Ranking variants of a minibinder against a bacterial nucleotidyltransferase domain protein

The target is a bacterial polymerase beta nucleotidyltransferase domain-containing protein, or one domain of it: MIDTTQYSKQIVPILKRYSVPKAAFFGSVVDGKYVPGKSDIDILVQPADGMSLMDFIGLKQDIEDAIGTEVDLVSYNGMSKYIKDSILSNEQVFYETT

The starting design is an 81-residue minibinder: MSKEELEENERILKELLTTLLQYIMPAFFPGSKEGKKKGKRQVREAAKFVKENMPPRKKRVYMRYLAKLAKRHLGVKLKLN

Modelled complex:
Amino acid sequence: MIDTTQYSKQIVPILKRYSVPKAAFFGSVVDGKYVPGKSDIDILVQPADGMSLMDFIGLKQDIEDAIGTEVDLVSYNGMSKYIKDSILSNEQVFYETT
Amino acid sequence: MSKEELEENERILKELLTTLLQYIMPAFFPGSKEGKKKGKRQVREAAKFVKENMPPRKKRVYMRYLAKLAKRHLGVKLKLN
Repeated sequence: MIDTTQYSKQIVPILKRYSVPKAAFFGSVVDGKYVPGKSDIDILVQPADGMSLMDFIGLKQDIEDAIGTEVDLVSYNGMSKYIKDSILSNEQVFYETT
Repeated sequence: MSKEELEENERILKELLTTLLQYIMPAFFPGSKEGKKKGKRQVREAAKFVKENMPPRKKRVYMRYLAKLAKRHLGVKLKLN
């Protein structure tokens, strides 16, 4: 069983530094197919207004450094219609400012 | 290059990366031979765009990012030039 709480606990402070308003796990971490050492951790983020591509890459790197494993970071803004339906049906939101 | 040209080039790169991610992430495109074929083409197109259109500091950062994605998901080694 993958305990995503240990990851989200480390990731949330970084999201706050980058002013990211929402993030979710998706992919193998959520559907139970995650294999430590072989699978990446898939994370969706809503970019802050004005977040540059350099900031997005920096965010990915800071998350990887914090949790000690590679992640695939994806923007909510960049999903196609088909992919959006698939991901939103199987996401686990772990941070959202409201 | 002008700030306007750089902003447009970054917008285009974001679109190329969005398309690339659709092809290479198992959560988006699980197990597809077609996805890998399109991903290899797309990552090379994105790399070419970066080499031709980005200033040196950003070129290095973006090329390293693309190279990691290409190797990790596609088994392709990009030339960083």

The site includes a hydrophobic helical patch (target Leu53, Met54 and Ile57), a second nonpolar surface (target Phe26, Val74, Ile83 and Ile87) beside the loop carrying Gly78, and a group of acids (target Asp40, Asp42, Glu70 and Asp72). The binder meets them with its first and third helices. All structures and binding effects described here are computed, not measured.

Round 1. Changing binder leucine 17 to valine and phenylalanine 28 to lysine seemingly raises predicted affinity over the start. Val17 still rests on target Leu53. Binder Phe28 lay against target Phe26, Val74, Ile83 and Ile87, whereas Lys28 forms salt bridges with target Asp42 and Asp72. Charge pairing plausibly outweighs the lost packing, though neither change is tested alone. Both carry forward as the running best.

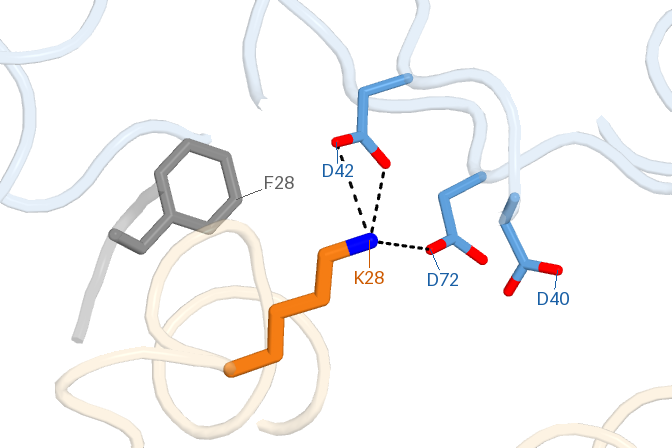
Phenylalanine 28 to lysine, with the old side chain gray, the new one orange, and target Asp40, Asp42 and Asp72 blue. Only one of the repeated predictions is pictured each time, with dashes for its possible hydrogen bonds; some don't hold up in repeat predictions, and the text doesn't count them.

Round 2. Change binder leucine 13 to lysine and what you get is a steep decline in predicted binding. Leu13 sits against target Leu53, and the variant cannot be placed reliably on the target. A charge probably suits this greasy patch poorly, and Leu13 stays.

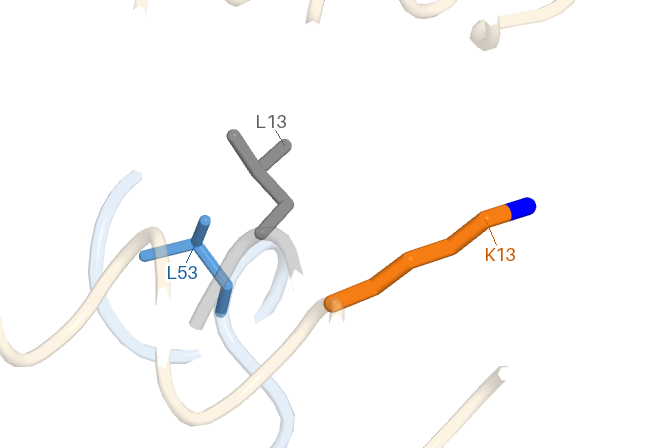
Leucine 13 to lysine, overlaid on the earlier pose beside target Leu53.

Round 3. The variant assessed here changes binder methionine 25 to glutamine, and its modelled binding is on par with the running best. Met25 leans on target Asp72 and Val74. Gln25 instead hydrogen bonds to the target backbone at Gly78 and Ser80 and contacts Met79 and Ile83. Binder Gln22 loses its own bond to Gly78, so gains and losses may cancel. Met25 is kept.

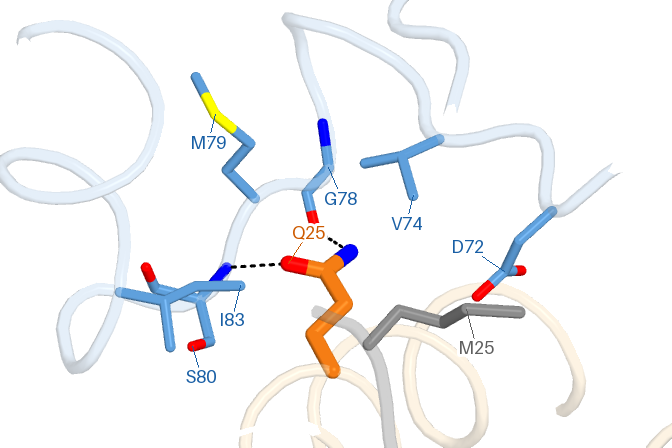
Methionine 25 to glutamine, with target Asp72, Val74, Gly78 and Ser80.

Round 4. The predicted consequence of changing binder proline 26 to valine is strengthened binding. Both residues contact target Ile83, but binder Leu21 now reaches target Phe56, and binder Met25 reaches target Ile83 and Ile87. Proline cannot donate a helical hydrogen bond, so removing it may let the helix settle more closely. Val26 carries forward.

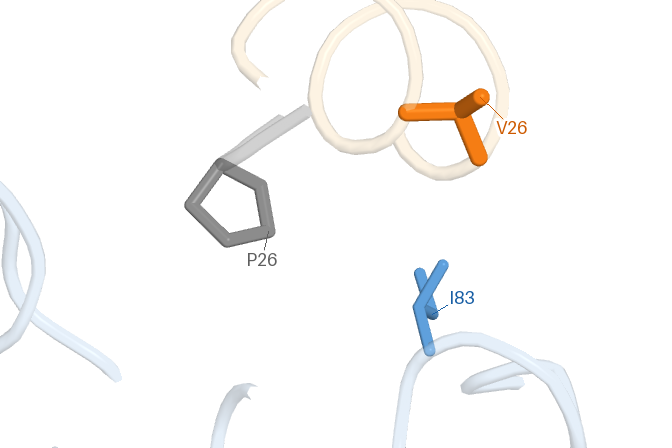
Proline 26 to valine beside target Ile83.

Round 5. With binder leucine 13 changed to glutamate, computed affinity appears far lower than that of the running best. The packing on target Leu53 gives way to a complex with no dependable arrangement. Since both charges fare badly here, the position likely needs a nonpolar side chain. The change is dropped.

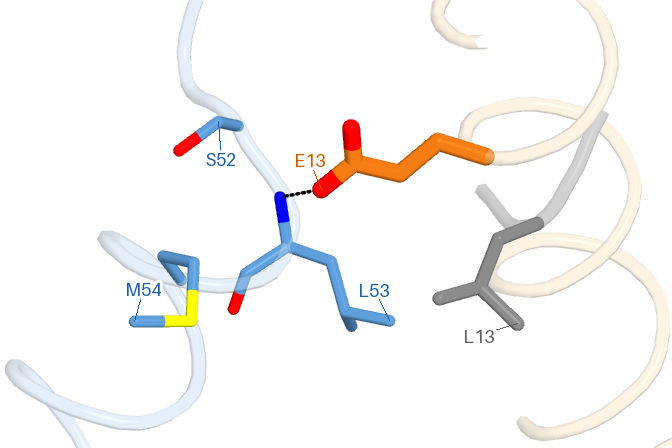
Leucine 13 to glutamate, with target Ser52, Leu53 and Met54.

Round 6. Change binder valine 61 to isoleucine and arginine 72 to tryptophan, and predicted binding declines. Ile61 contacts target Met54 as valine did. Trp72 only grazes target Asp40, forfeiting arginine's salt bridges to Asp40 and Glu70. A bulky ring may be a poor partner for these acids, but either change could be responsible, and neither is kept.

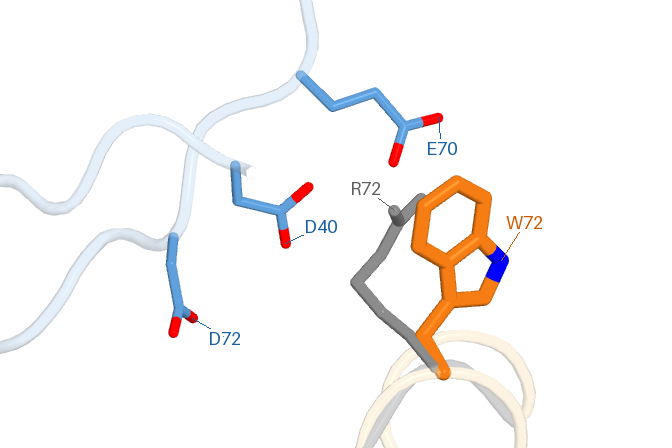
Arginine 72 to tryptophan, with target Asp40, Glu70 and Asp72.

Round 7. Here the change is binder proline 30 to leucine, and modelled binding is stronger than that of the running best. Pro30 has no lasting target contact, while Leu30 lies against target Tyr82. Binder Phe29 also gains target Phe26 and Gly27 while leaving Ser86. The added nonpolar contact probably outweighs binder Leu21 parting from target Phe56. Leu30 carries forward.

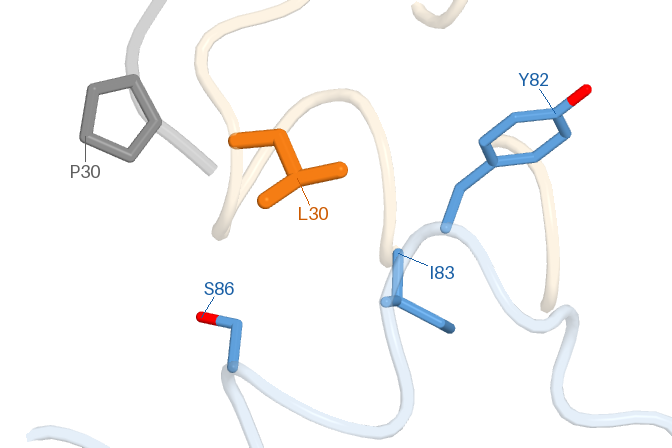
Proline 30 to leucine, with target Tyr82, Ile83 and Ser86.

Round 8. The expected consequence of changing binder threonine 18 to asparagine and valine 26 to glutamine is preserved binding. Position 18 loses a glancing contact with target Gly78, and Gln26 merely brushes target Ile83, where valine sat firmly. This suggests that round 4 owed more to removing proline than to adding valine. The running best stands.

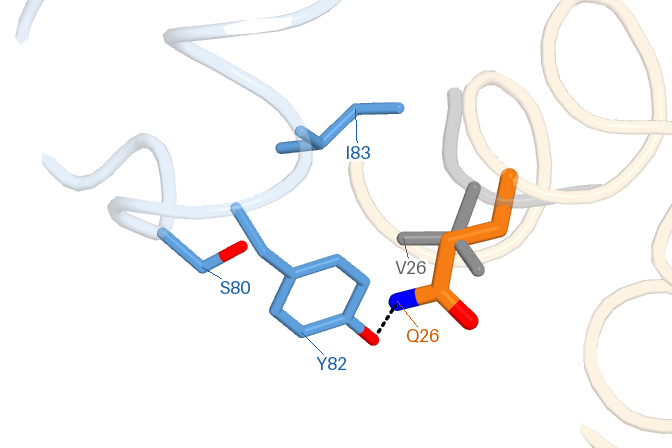
Valine 26 to glutamine, with target Ser80, Tyr82 and Ile83.

Round 9. Changing binder glutamine 22 to methionine and leucine 30 to threonine seemingly leaves predicted affinity about the same. Met22 settles on target Ser80, where glutamine only skimmed the loop, while Thr30 gives up target Tyr82 for a faint contact with Ile83. The effects may offset each other, or both may be small. Neither change is kept.

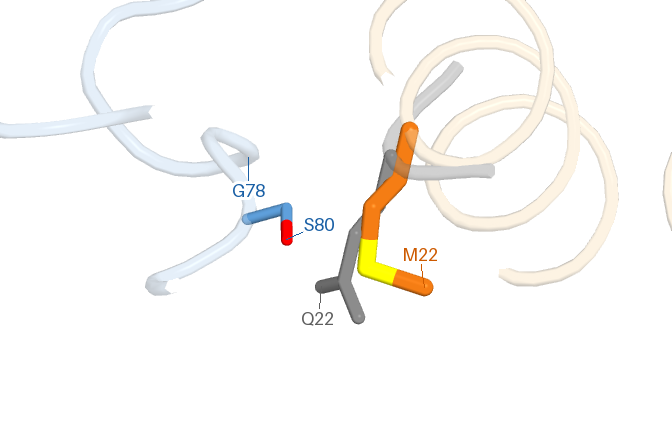
Glutamine 22 to methionine, with target Gly78 and Ser80.

Round 10. Change binder phenylalanine 29 to aspartate and tyrosine 65 to phenylalanine, and you get a large drop in computed binding. Phe29 covers target Phe26, Gly27 and Ile87, whereas Asp29 puts a negative charge near target Asp42. Phe65 keeps target Ile57 but loses Lys60. Repulsion and lost packing are both plausible causes, and the pair is discarded.

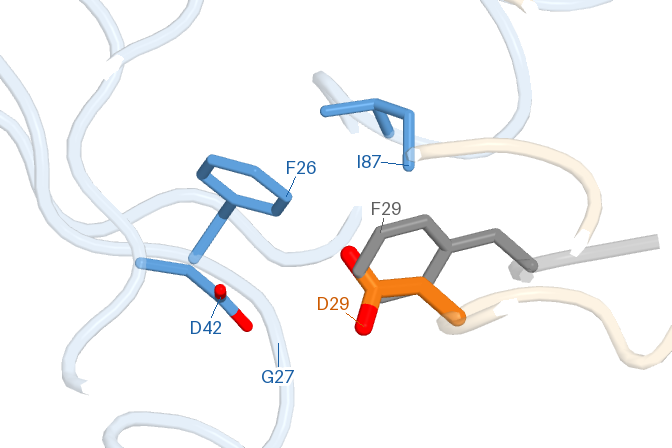
Phenylalanine 29 to aspartate, with target Phe26, Gly27, Asp42 and Ile87.

Round 11. This variant changes binder arginine 72 to asparagine, and its predicted binding roughly matches the running best. Salt bridges to target Asp40 and Glu70 give way to a hydrogen bond with Glu70. A neutral polar partner apparently suffices, so lost charge alone is unlikely to explain round 6. Arg72 stays.

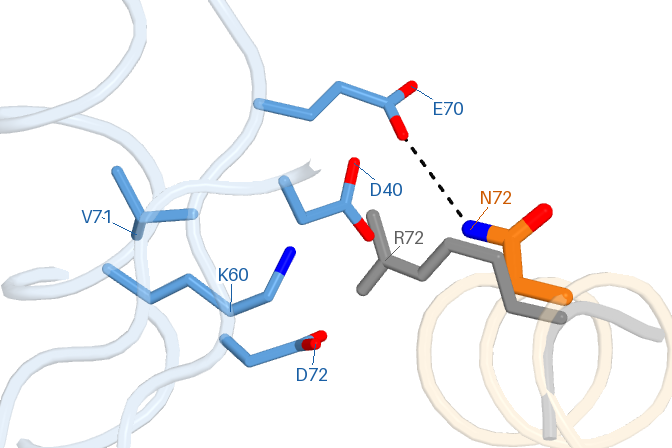
Arginine 72 to asparagine, with target Asp40, Lys60, Glu70 and Asp72.

Round 12. The modelled consequence of changing binder lysine 14 to tyrosine and tyrosine 65 to valine is greatly weakened binding. Position 14 trades a hydrogen bond to the backbone of target Met51 for packing on Ser52 and Leu53. The short Val65 retains target Ile57 but no longer reaches Lys60. Either loss could matter, and both changes are set aside.

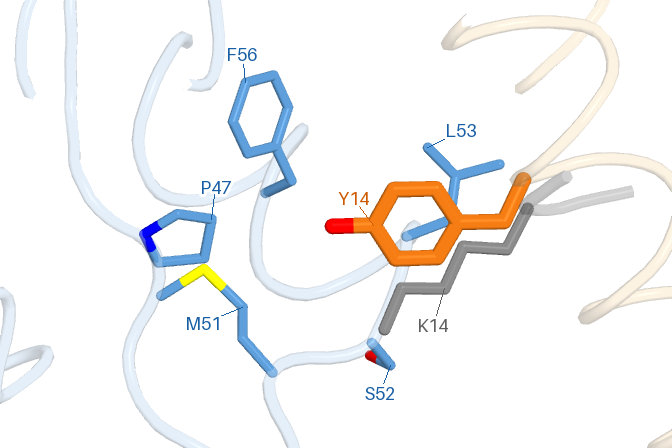
Lysine 14 to tyrosine, with target Met51, Ser52 and Leu53.

Round 13. With binder leucine 13 changed to methionine and methionine 25 to glutamine, predicted affinity appears higher than that of the running best. Met13 maintains the nonpolar contact with target Leu53. Position 25 leaves target Phe26, Val74 and Ile87 to hydrogen bond with the backbone of Gly78 and Ser80 and nestle against Met79 and Ile83. Glutamine made little difference in round 3, so the gain may reflect Met13, the intervening proline replacements giving Gln25 a better setting, or both. The pair carries forward.

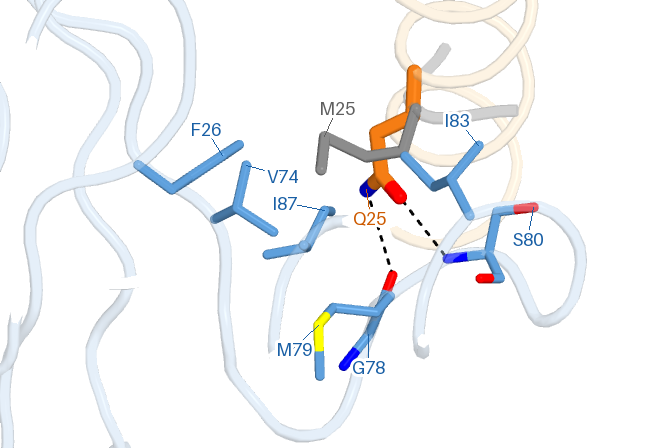
Methionine 25 to glutamine, with target Phe26, Val74, Gly78, Ser80 and Ile83.

Round 14. Change binder glutamine 25 to tyrosine and tyrosine 65 to tryptophan, and expected binding falls sharply. Tyr25 abandons the loop backbone bonds, contacting target Phe26, Ile83 and Ile87 and hydrogen bonding to Ser86. Trp65 adds target Leu53 and Phe56 to Ile57 and Lys60. These plentiful contacts do not readily explain so large a fall. Neither change is kept.

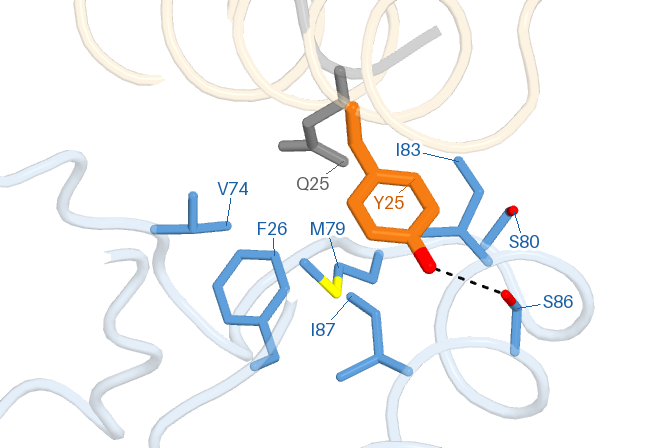
Glutamine 25 to tyrosine, with target Phe26, Ser80, Ile83, Ser86 and Ile87.

Round 15. Under assessment here is binder tyrosine 62 to isoleucine, and computed binding is level with the running best. Ile62 holds target Leu53 and Met54 but loses Ile57, while binder Glu10 gains a hydrogen bond to the backbone of target Leu53. A smaller hydrophobic residue seems adequate, though Tyr62 remains.

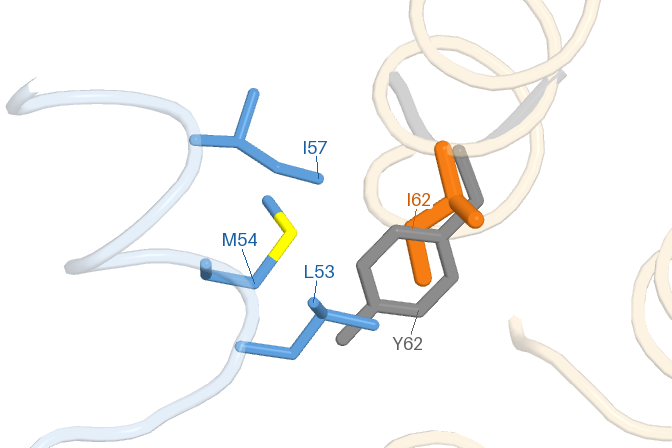
Tyrosine 62 to isoleucine, with target Leu53, Met54 and Ile57.

Round 16. The predicted consequence of changing binder methionine 13 to leucine and glutamate 45 to lysine is preserved binding. Either residue at 13 meets target Leu53, and position 45, on the binder's second helix, makes no persistent target contact in either form. Leucine and methionine look interchangeable, which hints, without proof, that Gln25 contributed in round 13. The running best is unchanged.

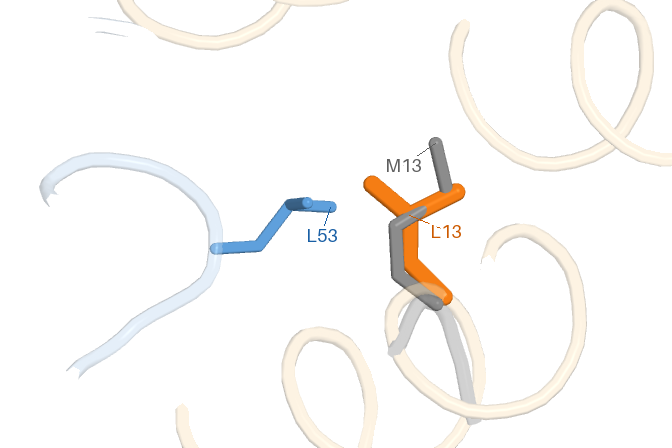
Methionine 13 to leucine beside target Leu53.

Round 17. Changing binder lysine 14 to leucine and tyrosine 62 to phenylalanine seemingly lowers modelled affinity. Leu14 cannot make lysine's hydrogen bond to the backbone of target Met51 and hardly reaches Leu53. Phe62 covers target Leu53, Met54 and Ile57 just as tyrosine does, making the missing bond the likelier cause. The pair is dropped.

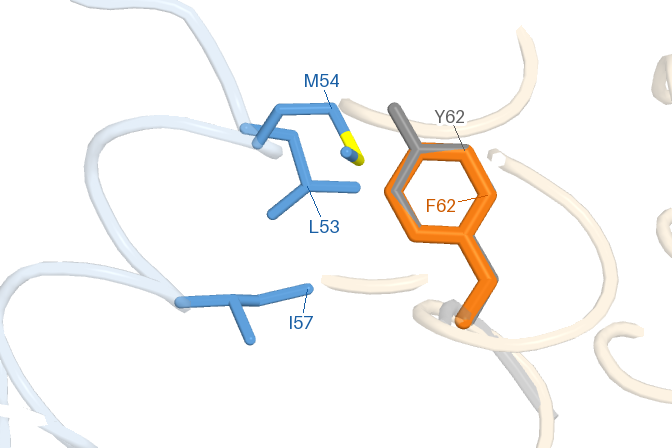
Tyrosine 62 to phenylalanine, with target Leu53, Met54 and Ile57.

Round 18. Change binder tyrosine 62 to phenylalanine alone and you get no appreciable shift in predicted binding. The ring still lies across target Leu53, Met54 and Ile57, so the hydroxyl appears dispensable. This points to the replacement of binder Lys14 as the cost in round 17. Tyr62 stays.

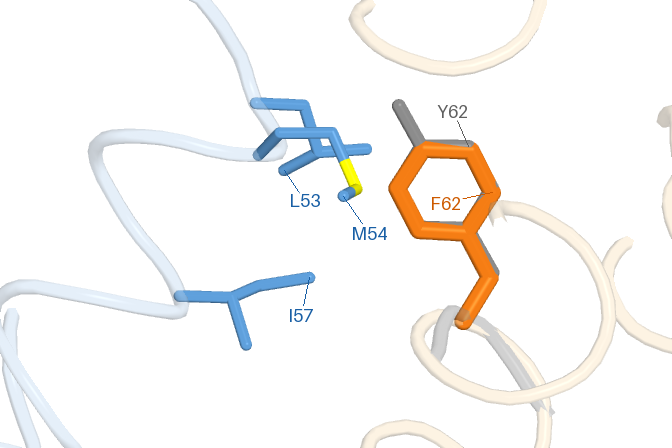
Tyrosine 62 to phenylalanine beside target Leu53, Met54 and Ile57.

The overall best is the round 13 design: MSKEELEENERIMKELVTTLLQYIQVAKFLGSKEGKKKGKRQVREAAKFVKENMPPRKKRVYMRYLAKLAKRHLGVKLKLN

It differs from the start at binder Met13, Val17, Gln25, Val26, Lys28 and Leu30. Its predicted binding is far better, and its interface is modelled with confidence.

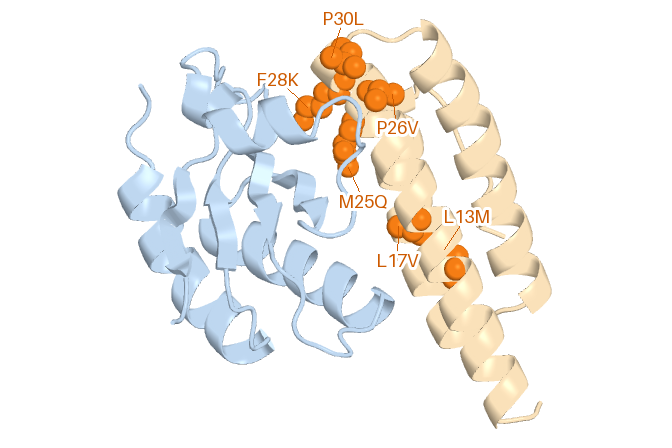
The final complex, with the target pale blue, the binder pale orange, and side chains that differ from the start as orange spheres.

The predictions favor a binder that covers target Leu53, Met54 and Ile57 with nonpolar side chains: leucine or methionine at binder position 13, valine at 17 and 61, and tyrosine, phenylalanine or isoleucine at 62. They also favor binder Lys14 and Gln25 for hydrogen bonds to the target backbone, binder Lys28 opposite target Asp42 and Asp72, and arginine or asparagine at binder position 72 near target Glu70. Binder Phe29 suits the surface around target Phe26 and Ile83, with Val26 and Leu30 as more replaceable neighbors.

The predictions disfavor a charge at binder position 13, proline at 26 or 30, and leucine at 14. An acid at binder position 29, tyrosine at 25, tryptophan at 72 and replacements for Tyr65 also look risky, although each appears only alongside another change.